The target is a pyridoxamine 5'-phosphate oxidase N-terminal domain-containing protein from the Patescibacteria group, or possibly one domain of it: MTSQKNKILNFLKTNNLMVLSTISKNNTSQSALVAFAETEHLELIFGTFSTTRKYTNLKHNTRVSIVIGTDETTNLTLQYEGIASEVTGNEFEQCKNLQLKKNPTSKKYANHKDQRYFKITPKWIRYSDLSKNPEEIFELQL

The starting design is an 80-residue minibinder: GSSSSEKAKSILSIAAIFASMLLEAAEKGDNKELQEYIMMVAYSDFDSPEMKEVLQLGENGQFDELKKLKEEYEAELKSS

The site has an aromatic patch, formed by target Phe49, Tyr109 and His112 and covered by Ile14, Ile17, Phe18 and Met21 of the binder's first helix. Binder Ser10 and Ser13 add hydrogen bonds, while a binder loop brings Asp45 to the positively charged target pair Arg53 and Lys54. Every structure and binding outcome here is a computed prediction, with no experiment behind it. Each round makes replacements in the parent, the best binder design so far.

Round 1 tries Met40Ile and Phe46His; relative to the starting design, predicted binding improves. In the second helix, Met40 has no steady partner, whereas Ile40 rests against target Tyr109. In the loop, His46 keeps phenylalanine's contacts with target Phe49 and Thr52, and its polar ring adds a hydrogen bond to target Thr51. Either gain may offset the losses, which include binder Asp45's salt bridge to target Lys54. Both replacements carry forward.

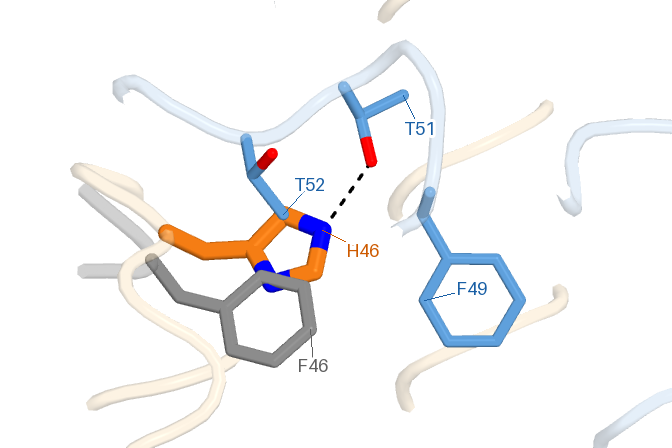
Phe46His beside target Phe49, Thr51 and Thr52, with the old side chain gray, the new one orange and target residues blue. Here and below, any dashes link polar atoms that lie close in one sampled model; only those that persist from model to model count as bonds in the text.

In round 2, Ser13Leu, Glu24Asn and Glu36Arg greatly decrease the binder's predicted affinity. The parent's side chains hydrogen-bond to target His112 and Thr105 and pair with target Lys108. The variant cannot be placed reliably, so blaming the loss of these polar links is only an inference.

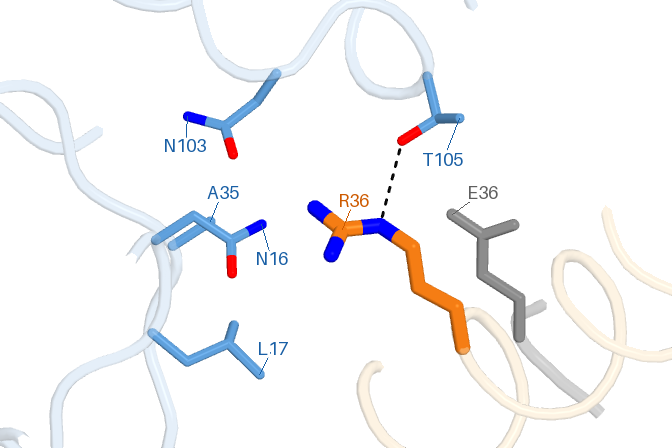
Glu36Arg with target Asn16, Asn103 and Thr105.

Following Lys7Val, Phe18Leu and Glu24Val in round 3, modelled affinity falls below the parent's. Lys7 had touched target Thr51, Phe18 target Phe49 and Tyr109, and Glu24 target Lys108; none of their successors holds a steady contact. Leucine may lack the ring's reach, and valine cannot form a salt bridge.

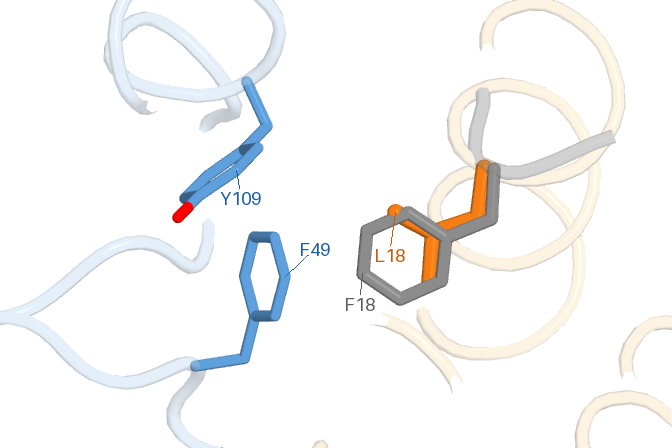
Phe18Leu with target Phe49 and Tyr109.

What Glu36Thr and Asp45Leu do to predicted binding in round 4 is reduce it. Thr36 loses glutamate's hydrogen bond to target Thr105. Leu45 turns to target Phe49, giving up aspartate's salt bridge to target Arg53 and its hydrogen bonds to the target backbone. The new hydrophobic contact seems a poor exchange for these polar ones.

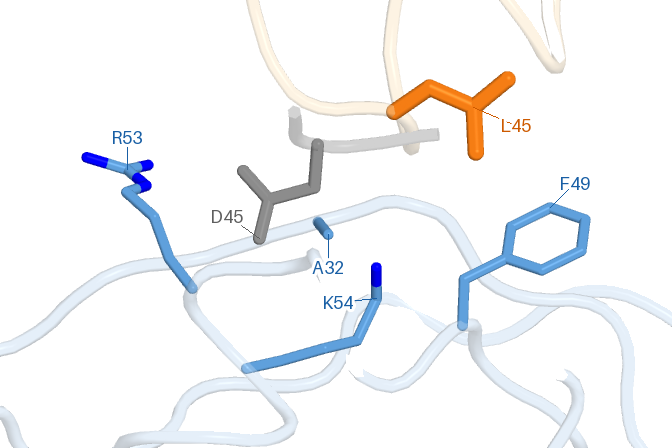
Asp45Leu among target Ala32, Phe49, Arg53 and Lys54.

Here is the takeaway for Lys7Gln, Tyr37Phe and Asp45Asn in round 5: computed binding deteriorates sharply. Gln7 lets go of target Thr51, and Phe37 of target Thr105 and Lys108. Asn45, similar to aspartate in size but neutral, only grazes target Thr52 and Lys54. Charge may therefore matter here, although the three effects cannot be separated.

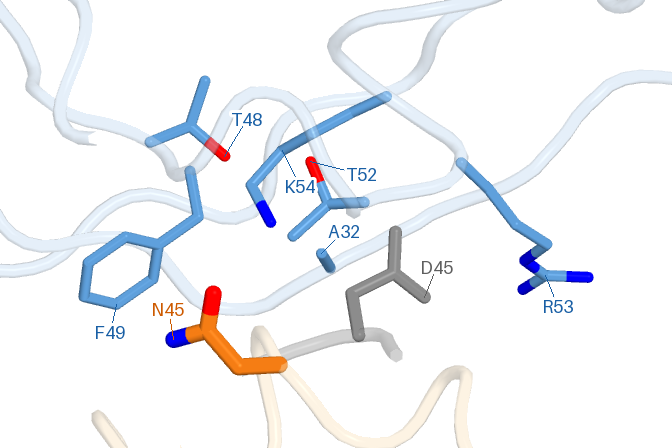
Asp45Asn near target Thr52, Arg53 and Lys54.

Round 6 brings Phe18Tyr, Glu36Asn and Ser44Met; against the parent, predicted binding worsens greatly. In the parent, Phe18 lies on the aromatic patch, Glu36 bonds to target Thr105, and the Ser44 backbone bonds to target Lys54. No dependable pose emerges for the variant, leaving the cause open.

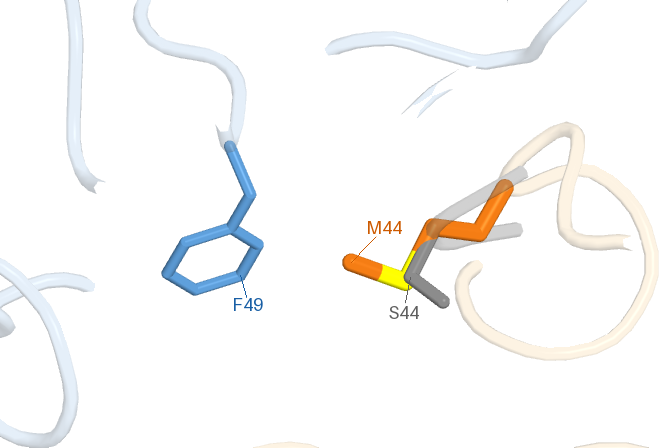
Ser44Met with target Phe49.

Within the binder, round 7's Ile14Asp and Met21His severely lower expected affinity. Ile14 normally sits against target Phe49 and His112, and Met21 against target Lys108 and Tyr109. The variant's placement is uncertain, but burying a charge beside an aromatic ring is plausibly costly, since the carboxylate must shed its water.

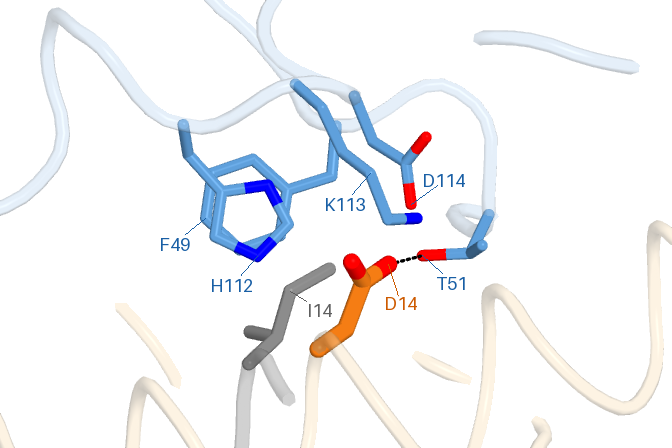
Ile14Asp near target Phe49, His112 and Asp114.

With Ile14Leu alone in round 8, predicted affinity drops far below the parent's. Leucine still meets target Phe49 and His112, so the contacts do not explain the fall. The two residues are equal in size but branch at different carbons, which suggests that this position depends on exact shape as well as hydrophobicity.

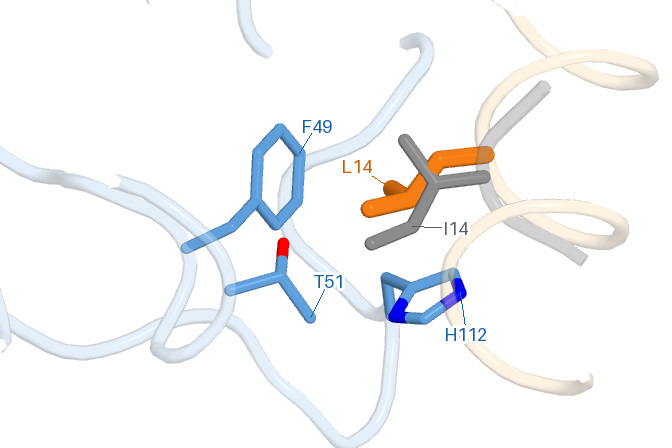
Ile14Leu beside target Phe49, Thr51 and His112.

The effect of Ile14Gln in round 9 is a large reduction in modelled binding. Glutamine stays on target Phe49 and gains hydrogen bonds to target Thr51 and Asp114, but leaves target His112. Binder Lys7 and Ile11 also lose target Thr51. Extra hydrogen bonds apparently cannot make up for isoleucine's fit.

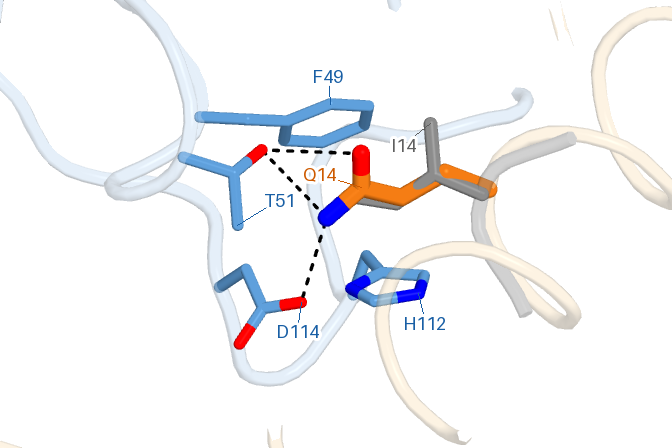
Ile14Gln with target Phe49, Thr51, His112 and Asp114.

The takeaway for Tyr37Arg and Asp45Lys in round 10 is that predicted binding deteriorates steeply. The parent's Tyr37 lies against target Thr105 and Lys108, and its Asp45 pairs with target Arg53. Both replacements would bring positive charge toward positive charge, so repulsion is a reasonable guess, though there is no trustworthy pose to confirm it.

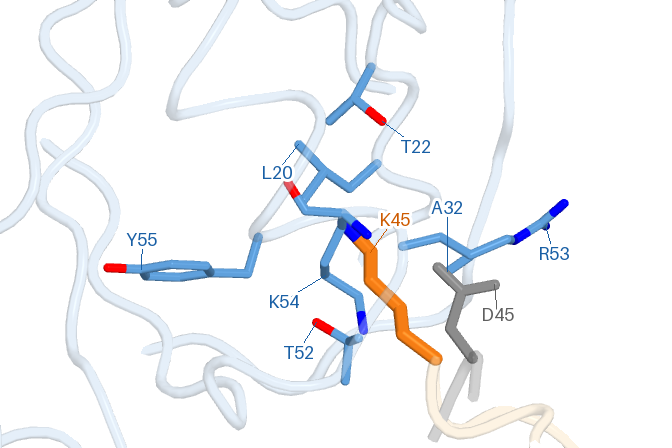
Asp45Lys, overlaid on the parent's pose, near target Ala32, Arg53 and Lys54.

Round 11 tests Lys7Thr and Asp45Glu; relative to the parent, computed binding weakens. Thr7 loses lysine's contact with target Thr51. Glu45 still touches target Ala32 and pairs with target Arg53, but the hydrogen bonds to the target backbone disappear. Aspartate's shorter length may matter along with its charge, though Thr7 could share the blame.

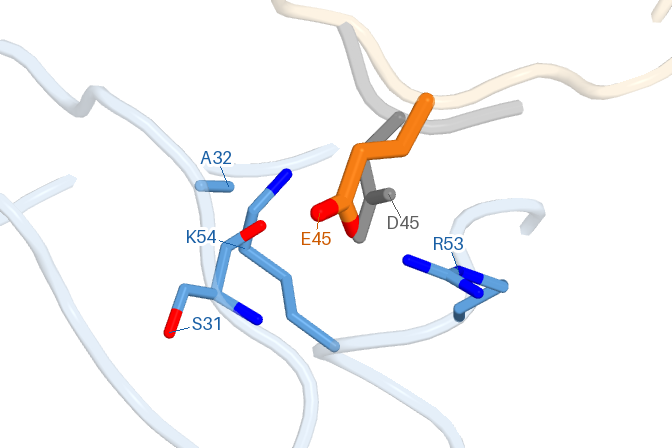
Asp45Glu among target Ser31, Ala32, Arg53 and Lys54.

In round 12, Ser13His greatly decreases the binder's predicted affinity. Histidine keeps serine's hydrogen bond to target His112 and also leans on that residue. Elsewhere some backbone hydrogen bonds form, but binder Ile11, Glu36 and Ile40 lose links to target Thr51, Thr105 and Tyr109, respectively. The larger side chain may shift how the whole binder sits.

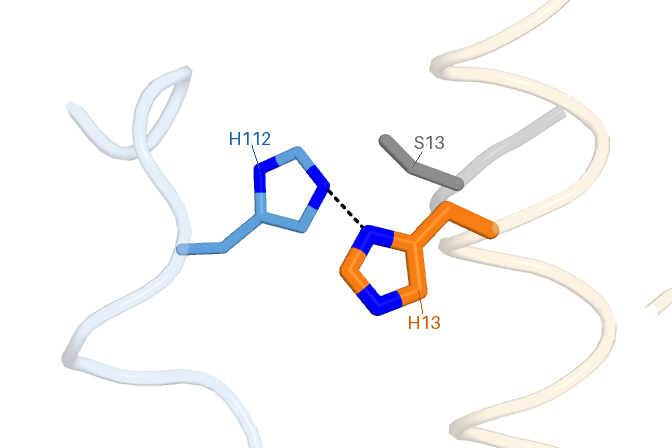
Ser13His beside target His112.

Following Lys52Pro in round 13, modelled affinity rises above the parent's. Neither residue at this position in the third helix steadily touches the target. However, binder Asp45 regains its salt bridge to target Lys54, while binder Ile17 slips off target Tyr109. Proline restricts the backbone and may help indirectly by positioning the preceding loop. This variant becomes the parent.

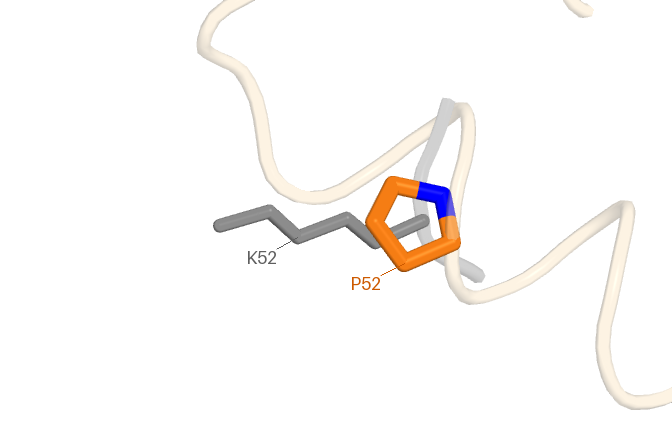
Lys52Pro in the binder, with no target residue close enough to draw.

What Lys7Arg, Ile17Leu and Tyr37Met do to predicted binding in round 14 is improve it. Arg7 hydrogen-bonds to the backbone of target Thr51, which lysine merely touched. Leu17 spans target Tyr109 and His112, where isoleucine reached only the histidine, and position 37 moves from target Thr105 to target Lys108. That lysine also gains a salt bridge with binder Glu33, although binder Lys28 brings a like charge close and binder Glu36 leaves target Thr105. No single replacement can be credited, and all three carry forward.

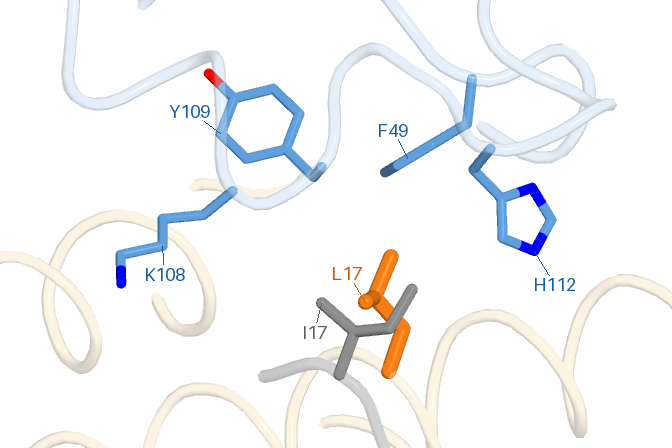
Ile17Leu with target Phe49, Lys108, Tyr109 and His112.

For Ser10Lys, Ile14Tyr and Ile40Gln in round 15, the takeaway is much weaker expected binding. The parent's Ser10 bonds to target Lys113 and Asp114, while both isoleucines cover the aromatic patch. Added bulk in the first helix and polarity at position 40 could each disturb that fit, but the modelled complex is too uncertain to tell.

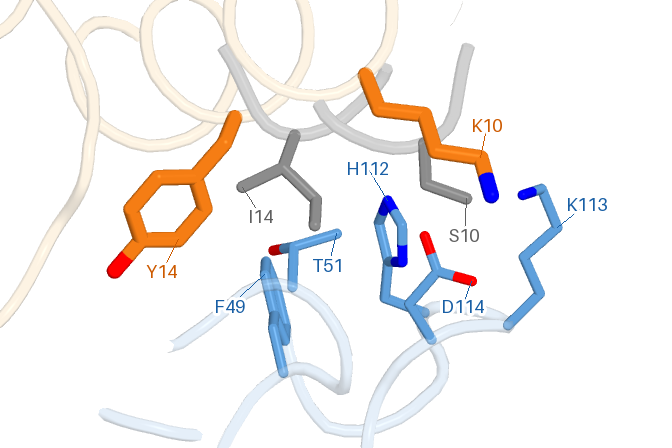
Ile14Tyr and Ser10Lys near target Phe49, His112, Lys113 and Asp114.

Round 16 tries Leu17Ile, Lys28Glu and Glu33Leu; relative to the parent, predicted binding deteriorates sharply. Ile17 again misses target Tyr109. Glu28 removes the like charge near target Lys108 but finds no steady partner, and Leu33 forfeits the salt bridge to that lysine, only brushing target Thr105. Binder Asp45 also loses its salt bridge to target Lys54. These losses seem to outweigh any relief from repulsion.

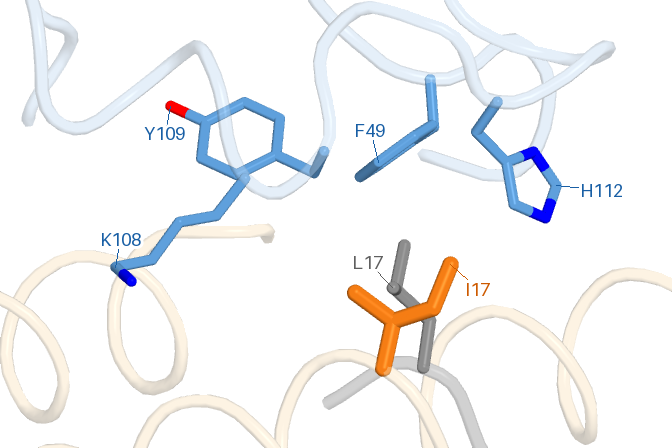
Leu17Ile with target Phe49, Lys108, Tyr109 and His112.

The best design comes from round 14 and is predicted, with a confidently modelled interface, to bind far better than the start. It carries Lys7Arg, Ile17Leu, Tyr37Met, Met40Ile, Phe46His and Lys52Pro: GSSSSERAKSILSIAALFASMLLEAAEKGDNKELQEMIMIVAYSDHDSPEMPEVLQLGENGQFDELKKLKEEYEAELKSS

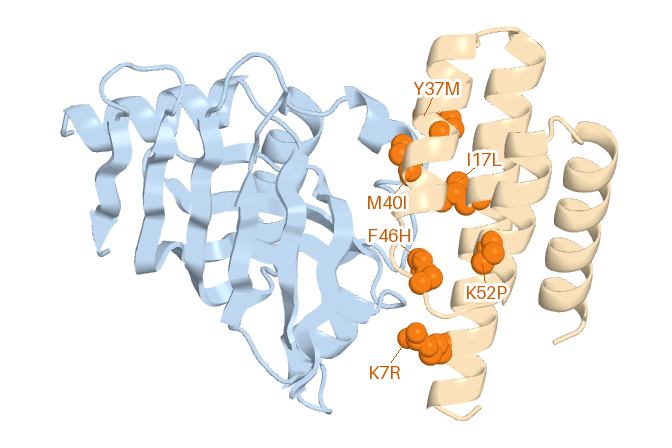
The final complex, with the target pale blue, the binder pale orange and side chains that differ from the start as orange spheres.

Against this target, the predictions favor a closely fitted hydrophobic face over target Phe49, Tyr109 and His112, supplied by binder Ile14, Leu17, Phe18, Met21 and Ile40. The evidence is clearest for Ile14, where even leucine fares badly. Beside it, they favor small hydrogen-bonding residues at binder positions 10 and 13.

Around that face, they favor matched polar groups: binder Asp45 for target Arg53 and Lys54, binder Glu33 for target Lys108 with binder Met37 packed alongside, and binder Arg7 and His46 for target Thr51. These preferences come from combined replacements and are less certain than the benefit of proline at binder position 52, outside the interface. The predictions argue against reshaping Ile14, enlarging Ser13, changing the charge or length of Asp45, or trading salt bridges for hydrophobic side chains.